User: A leucine on a short helix of my target sits among several nanobody side chains. The target is a blue (type 1) copper domain-containing protein from Streptomycetaceae.

Target sequence: MTVTETEYGLKLSRSSFTPGTYTFVADNAGHITHALSIDGPGVEDARTKDIQGGQMAPLTVTLKKGTYDLYCPVPGHKALGMDKRIEVG

Starting nanobody: QVQLVESGGGMVQPGGSLRLSCAASGFTFSRSAMHWVRRAPGKGPEWVSTIEGRTGTPSYADSVEGRFTISRDNAKNTLYLQMNSLKPEDTALYYCAKKKDSDEDTSGPYWGQGTQVTVSS

Here is the predicted structure of the unmutated complex.
Amino acid sequence: MTVTETEYGLKLSRSSFTPGTYTFVADNAGHITHALSIDGPGVEDARTKDIQGGQMAPLTVTLKKGTYDLYCPVPGHKALGMDKRIEVG
Amino acid sequence: QVQLVESGGGMVQPGGSLRLSCAASGFTFSRSAMHWVRRAPGKGPEWVSTIEGRTGTPSYADSVEGRFTISRDNAKNTLYLQMNSLKPEDTALYYCAKKKDSDEDTSGPYWGQGTQVTVSS
């Protein structure tokens, strides 16, 4: 599944999730550096490396039932709109 | 509809100061975080500063911290950026920005037209 990153948004390729192991491919479709972080139940320090414009990086996590935040951890980017909440049911 | 109109740009010498303004309408300004973003010639957009809506808590990019001050006047729906100790590297088109409220829109934040700041001798 793909997380498309721009200045300054995130778009997920799917909207519903069940518990399981997922590989999120962070696809930097923008021009500046981005990254992807995932926070939520049972997930610690899940972050890609910095991703240059036009490049990609994978992030594999195991999701439990609950709410997760996906965001760009580069300073200021989450607040500008690089932030998505997902529900895992 | 959200409208953001920046003003206050100009040409200054290194070491000079400018104060930018952003007139905002079409949303609840006092509850919204507001941002300054700049775009230098040939570069992608660079986040400069954010001020939180309810708390008024500011944050800054490392490149401007100590020199720039973001502030807001909620009674006037106006965002400000006081820029001191300006350097040639601060030359850019400065935009104020507001995050879109819809998770479905991936086109980025709302922007104004920008106001040009030029720092040169």
């Amino acid at each position: 599944m793909t997380v498309t990153e721009t200045e300054y948004g995130l778009k997920l390729s799917r909207s519903s999730f069940t518990p399981g192991t997922y590989t999120f491919v962070a696809d930097n479709a923008g021009h500046i550096t981005h990254a992807l972080s995932i926070d939520g139940p049972g997930v610690e320090d899940a972050r890609t490396k910095d991703i240059q414009g036009g490049q990609m990086a994978p992030l594999t996590v195991t999701l439990k039932k609950g709410t997760y935040d996906l965001y760009c951890p580069v300073p200021g980017h989450k607040a500008l709109g690089m932030d998505k909440r997902i529900e895992v049911g | 509809q959200v409208q953001l109109v920046e003003s206050g740009g100009g040409m200054v010498q290194p070491g000079g100061s400018l104060r930018l303004s952003c007139a905002a309408s079409g949303f609840t300004f006092s509850r919204s975080a507001m941002h300054w973003v700049r775009r230098a010639p040939g570069k992608g957009p660079e986040w400069v500063s954010t001020i939180e809506g309810r708390t008024g808590t500011p944050s800054y990019a490392d490149s401007v911290e100590g020199r720039f001050t973001i502030s807001r006047d909620n009674a006037k729906n106006t965002l400000y950026l006081q820029m001191n100790s300006l350097k040639p590297e601060d030359t850019a088109l400065y935009y104020c920005a507001k995050k879109k409220d819809s998770d479905e829109d991936t086109s980025g934040p709302y922007w104004g037209q920008g106001t040009q700041v030029t720092v040169s001798s």

How do they meet?

Reply: That leucine, target Leu80, touches binder His35, Val37, Trp47 and Lys99. Target Tyr8, on a loop, meets binder Val37, Pro45, Pro109 and Trp111. All structures and binding effects here are computed predictions, with nothing measured in a laboratory. Numbering runs sequentially along each chain, without an antibody scheme.

User: Binder His35, in CDR1, rests against target Ala79 and Leu80 and hydrogen-bonds to the Ala79 backbone. What's the effect of His35Glu on binding?

Reply: Strongly negative, as predicted against the starting design. No reliable placement on the target emerges. A negative charge is probably costly beside these nonpolar side chains.

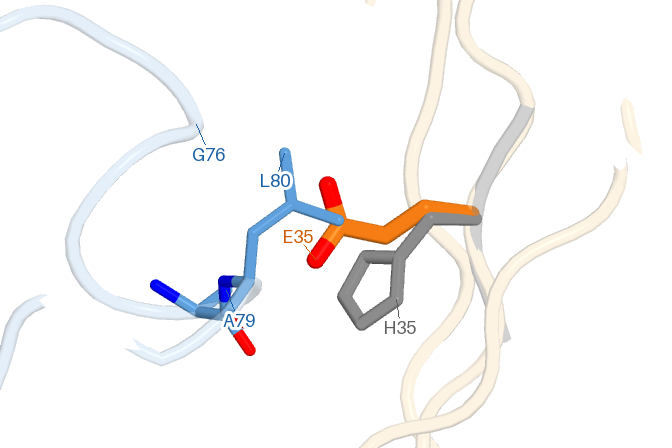
His35Glu is overlaid on the earlier pose, with the old side chain gray, the new one orange, and target Gly76, Ala79 and Leu80 blue. In every panel, a dashed line is a polar contact in that particular model; the text goes by what most predictions agree on, which may be fewer bonds.

User: Binder Gly108, in CDR3, grazes target Glu7 and Tyr8. Does Gly108Lys make the binder less sticky?

Reply: No, it is predicted to be about equally sticky, so the start remains the running best. Lysine also only skims those residues, apparently gaining little from the nearby acid.

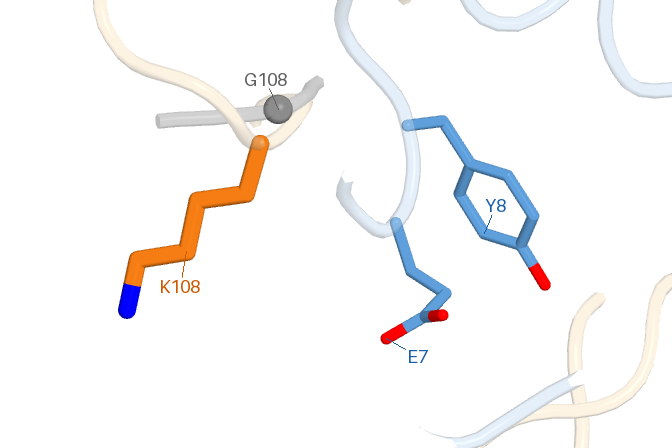
Gly108Lys is shown beside target Glu7 and Tyr8.

User: In CDR3, Ala97 hardly reaches target Leu80, and Glu104 just brushes target Lys84. Would I regret ordering Ala97Tyr/Glu104Asp?

Reply: No, predicted binding improves greatly, and both changes enter the running best. Tyr97 lies against target Tyr8 and Leu80 and hydrogen-bonds to the Leu80 backbone. Asp104 makes no lasting contact, while binder Asp103 trades its backbone hydrogen bond with Lys84 for a salt bridge. Tyrosine plausibly fills a gap, though this variant cannot separate the two changes.

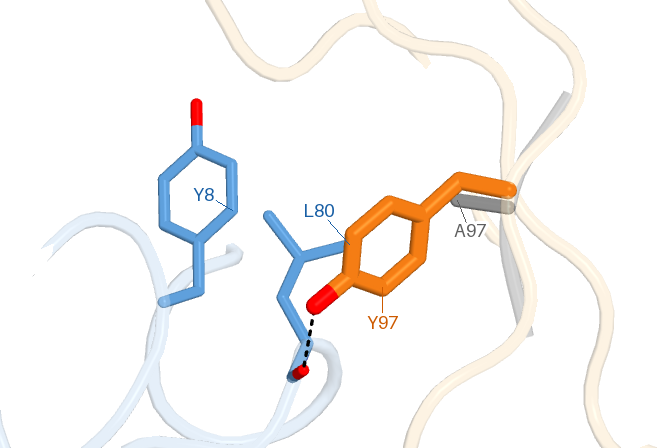
Ala97Tyr is shown with target Tyr8 and Leu80.

User: Binder Tyr97 now spans target Tyr8 and Leu80, and Lys99, also in CDR3, touches Leu80. Is Tyr97Ala/Lys99Arg a stronger binder, a weaker binder, or no different?

Reply: A weaker binder than the running best, by prediction. Arg99 touches target Leu80 and Gly81, hydrogen-bonds to the Lys78 backbone and forms a salt bridge with Asp83. But Ala97 scarcely reaches Leu80, and binder Asp103 loses its salt bridge. The losses seem to outweigh the gains.

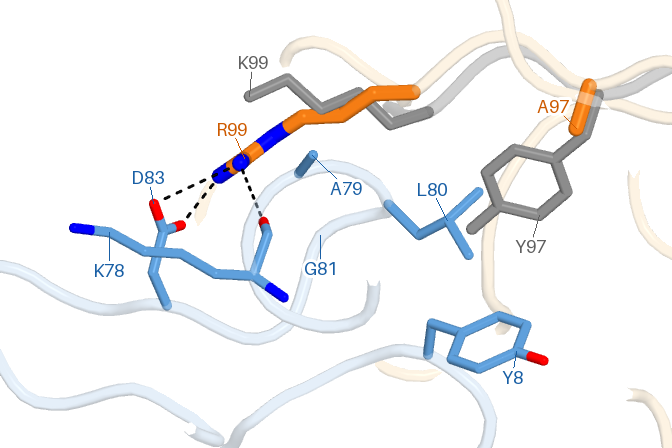
Tyr97Ala/Lys99Arg is shown with target Tyr8, Lys78, Leu80 and Asp83.

User: Tyr97Ile/Asp103Trp replaces that tyrosine and the binder's salt-bridge partner for target Lys84. What's the effect?

Reply: Very negative in the prediction, with no dependable bound arrangement. Losing the ring, losing the charge pair or adding tryptophan's bulk could each contribute.

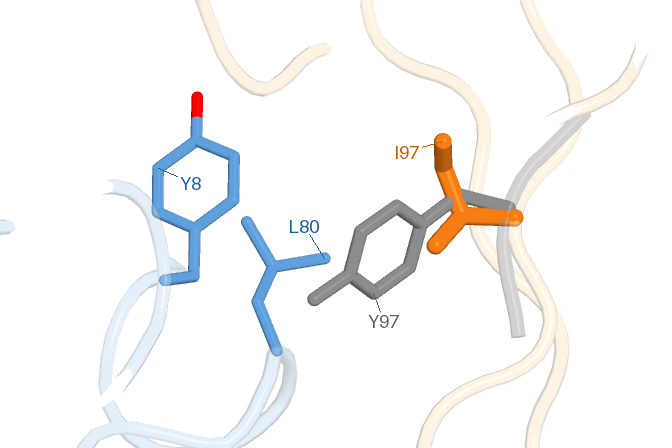
Tyr97Ile is overlaid on the earlier pose beside target Tyr8 and Leu80.

User: Does Tyr97Leu alone, replacing the ring against target Tyr8 and Leu80, make the binder less sticky?

Reply: Yes, it is expected to be far less sticky, and its placement is uncertain. Leucine is hydrophobic but lacks tyrosine's reach, flat face and hydroxyl, which suggests that greasiness alone is insufficient.

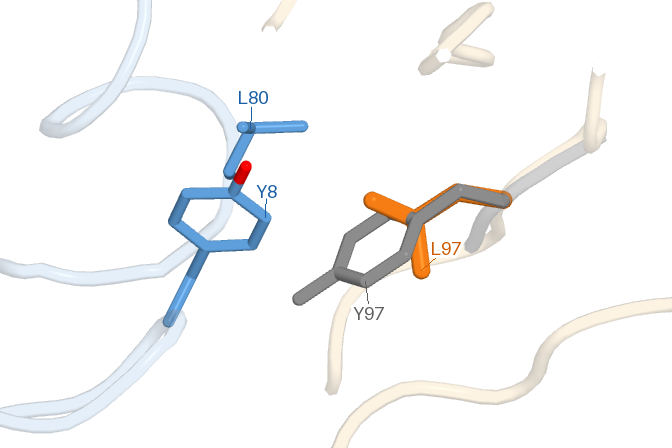
Tyr97Leu is superimposed on the earlier pose near target Tyr8 and Leu80.

User: Binder Asp105, in CDR3, has no stable target contact. Would I regret Tyr97Ala/Asp105Thr, which also removes the ring touching target Tyr8 and Leu80?

Reply: Probably; modelled binding gets worse. Thr105 hydrogen-bonds to the backbones of target Leu10 and Gly81, and binder Thr106 engages target Thr6. However, Ala97 only grazes Leu80, and binder Asp103 swaps its salt bridge for a backbone hydrogen bond. The new loop contacts apparently cannot compensate.

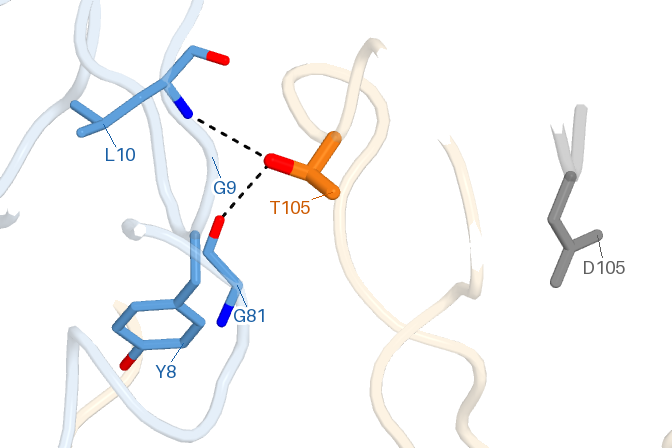
Asp105Thr is shown near target Tyr8, Gly9, Leu10 and Gly81, with the old binder laid onto the new pose.

User: Binder Thr50, in CDR2, lightly brushes target Ala79. Thr50Val/Tyr97Leu replaces it along with the same tyrosine. Stronger, weaker or unchanged?

Reply: Much weaker, the prediction says, with no trustworthy bound structure. Tyr97Leu already does comparable harm alone, so valine's part is unclear.

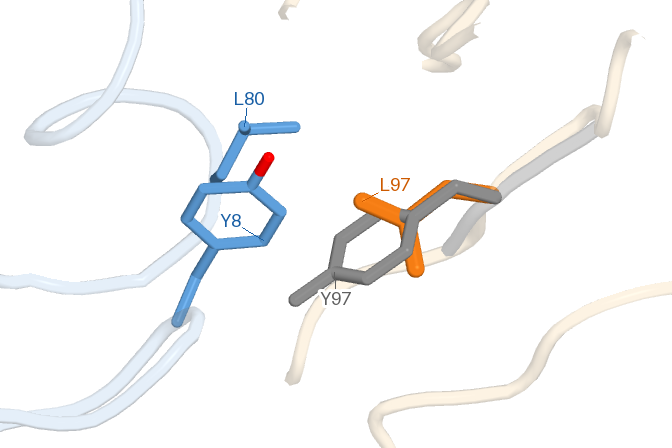
Tyr97Leu is laid onto the earlier pose beside target Tyr8 and Leu80.

User: Tyr97His puts a different ring where the binder meets target Tyr8 and Leu80. What does that do to binding?

Reply: The computed effect is strongly negative, and the binder finds no convincing position. Histidine is shorter and more polar, so it may be unable to cover both residues while reaching the Leu80 backbone.

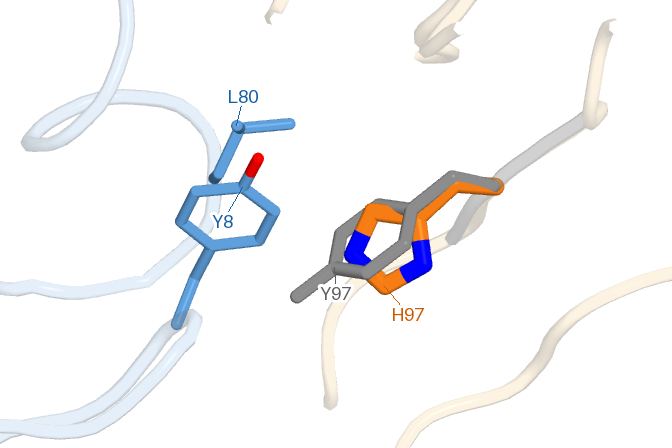
Tyr97His is overlaid on the earlier pose with target Tyr8 and Leu80.

User: Is the binder less sticky with Tyr97His/Asp103Pro, which replaces that tyrosine and the aspartate paired with target Lys84?

Reply: Yes, far less by prediction, and its contacts cannot be reliably assigned. Proline removes a charge and restricts the backbone, but histidine alone could account for the decline.

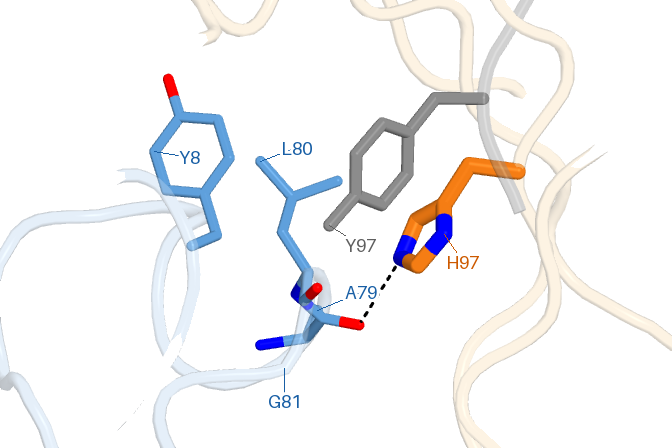
Tyr97His is shown with target Tyr8, Ala79, Leu80 and Gly81.

User: Binder Lys99 leans on target Leu80. Is Lys99Arg by itself something I'd regret ordering?

Reply: No, it improves predicted binding and joins Ala97Tyr/Glu104Asp in the running best. Arg99 hydrogen-bonds to the backbones of target Lys78 and Ala79, rests on Gly81 and forms a salt bridge with Asp83. Its broad guanidinium group likely serves the helix's backbone carbonyls and the acid at once. Since Tyr97Ala/Lys99Arg fares worse, that decline traces to losing Tyr97.

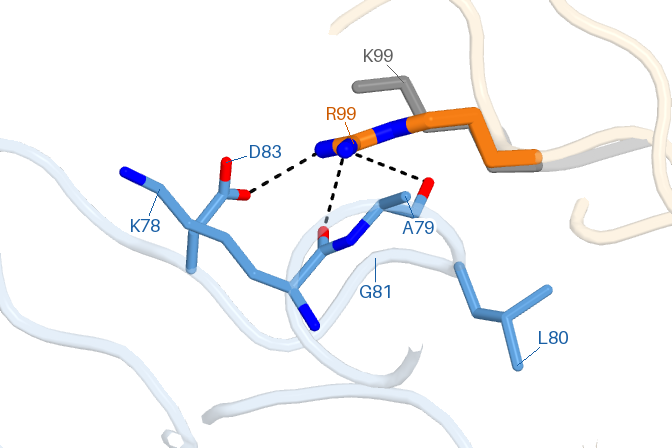
Lys99Arg is shown with target Lys78, Ala79, Leu80, Gly81 and Asp83.

User: In this running best, binder His35 sits against target Ala79 and Leu80. Sort His35Thr: stronger, weaker or no change.

Reply: A far weaker binder, as modelled. Thr35 keeps contact with Leu80 but loses Ala79, and binder Val37 also loses Leu80. Threonine is probably too small to maintain the fit around the helix.

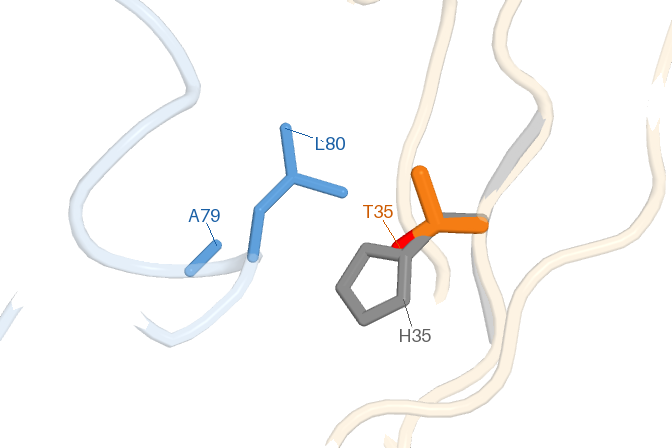
His35Thr is shown beside target Ala79 and Leu80.

User: Binder Thr50 makes only glancing contact with target Ala79. What's the effect of Thr50Leu?

Reply: Sharply negative, by prediction, with no well-defined complex. So faint a contact does not explain this, though a larger side chain might crowd its neighbours.

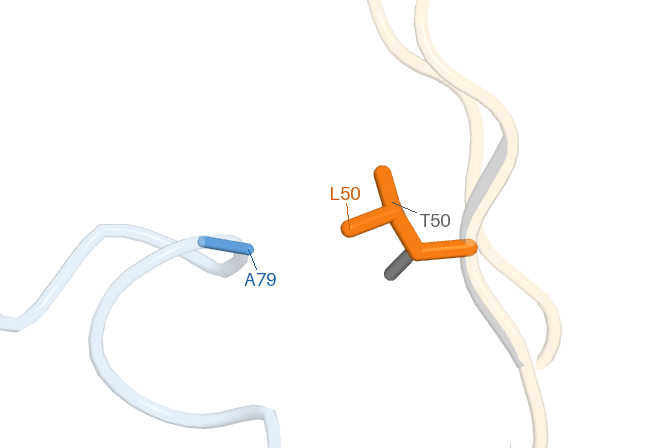
Thr50Leu is overlaid on the earlier pose near target Ala79.

User: Binder Lys100, in CDR3, has no persistent target contact, whereas Tyr97 meets target Tyr8 and Leu80. Does Tyr97Ala/Lys100Pro reduce stickiness?

Reply: Yes, predicted stickiness drops greatly. Ala97 hardly reaches Leu80, Pro100 finds no steady partner, and binder Arg99 loses its hydrogen bond to target Ala79. Binder Pro45 and Pro109 gain contacts with Tyr8, apparently too little to offset the missing ring and any loop distortion from proline.

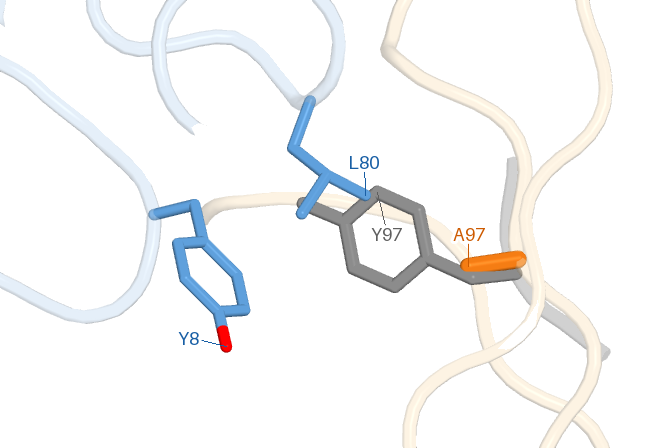
Tyr97Ala is shown with target Tyr8 and Leu80.

User: Binder Arg99 engages target Lys78, Ala79, Gly81 and Asp83. Would I regret replacing it and the tyrosine with Tyr97His/Arg99Thr?

Reply: Probably; computed binding gets much worse, and no credible placement results. Threonine lacks arginine's reach and charge, which may compound the harm already seen with histidine.

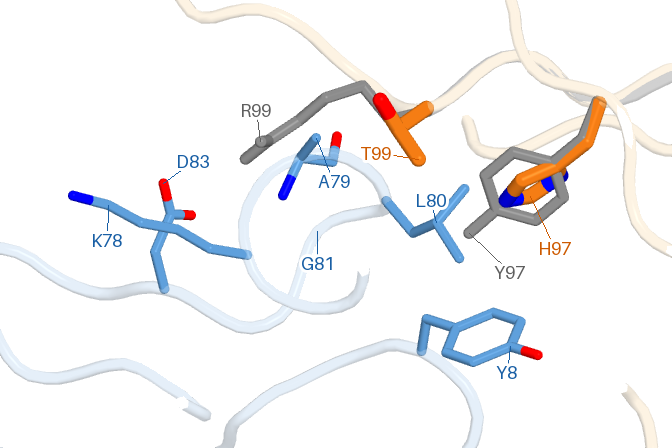
Tyr97His/Arg99Thr is overlaid on the earlier pose near target Tyr8, Lys78, Leu80 and Asp83.

User: With Arg99 present, binder Tyr97 still contacts target Tyr8 and Leu80. Which bin does Tyr97Leu fall into now: stronger, weaker or unchanged?

Reply: Much weaker in the prediction, again without a settled position. Arginine apparently cannot make up for the lost tyrosine.

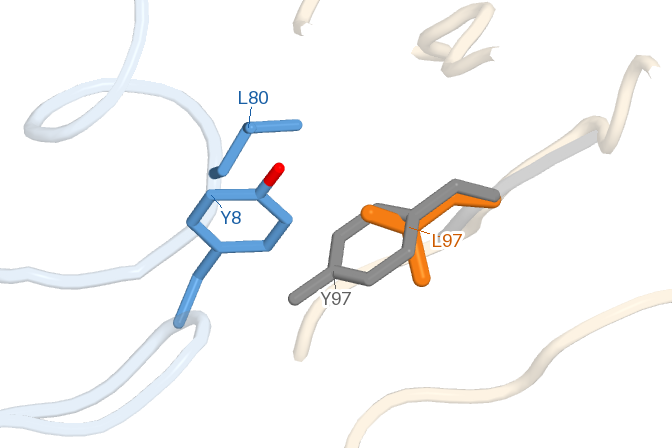
Tyr97Leu is superimposed on the earlier pose beside target Tyr8 and Leu80.

User: Tyr97Phe/Arg99Phe replaces the binder residues bonded to the target's helix backbone and Asp83. What's the effect?

Reply: Strongly negative, as computed, and the bound geometry is uncertain. Phenylalanine's side chain supplies neither the hydrogen bonds nor the salt bridge, which is the likely cause. With both changed together, the worth of tyrosine's hydroxyl alone stays unknown.

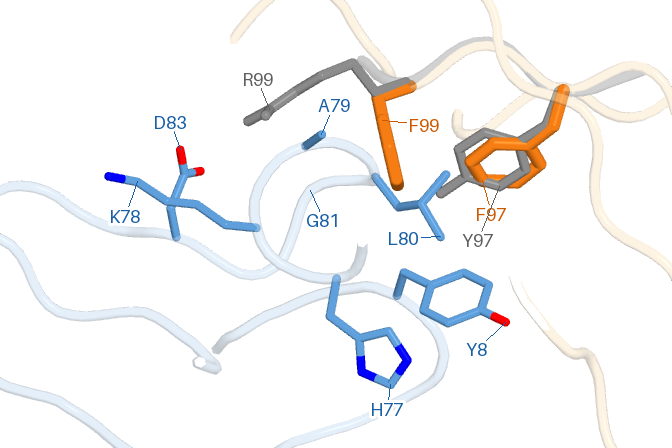
Tyr97Phe/Arg99Phe is overlaid on the earlier pose near target Tyr8, Lys78, Ala79, Leu80 and Asp83.

User: Which design comes out best overall?

Reply: The one carrying Ala97Tyr/Lys99Arg/Glu104Asp. It is predicted to bind far better than the start, with a confidently modelled interface.

Final sequence: QVQLVESGGGMVQPGGSLRLSCAASGFTFSRSAMHWVRRAPGKGPEWVSTIEGRTGTPSYADSVEGRFTISRDNAKNTLYLQMNSLKPEDTALYYCYKRKDSDDDTSGPYWGQGTQVTVSS

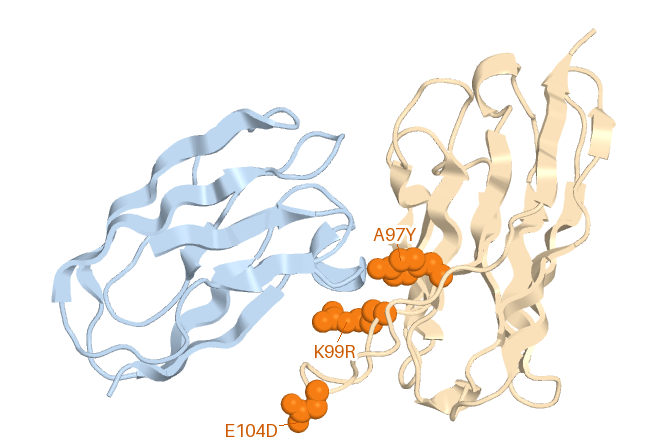
The whole final complex is shown with the target pale blue, the binder pale orange, and side chains that differ from the start as orange spheres.

User: What does this target want from a binder?

Reply: The predictions favor a close, largely nonpolar fit around target Leu80 and Tyr8, edged with polar bonds. At binder position 97 they favor tyrosine, which touches both and hydrogen-bonds to the Leu80 backbone. At 99 they favor arginine, which reaches the helix backbone and target Asp83, and at 35, histidine against target Ala79 and Leu80.

Binder framework residues Val37, Pro45, Trp47 and Trp111 complete the nonpolar surface, though no variant tests them. Binder Asp103 pairs with target Lys84, but neither its contribution nor that of Asp104 is isolated.

The predictions argue against alanine, leucine or histidine at 97, glutamate or threonine at 35, and leucine at 50. They favor keeping the fit around Leu80 and Tyr8 over trading it for extra contacts elsewhere along CDR3.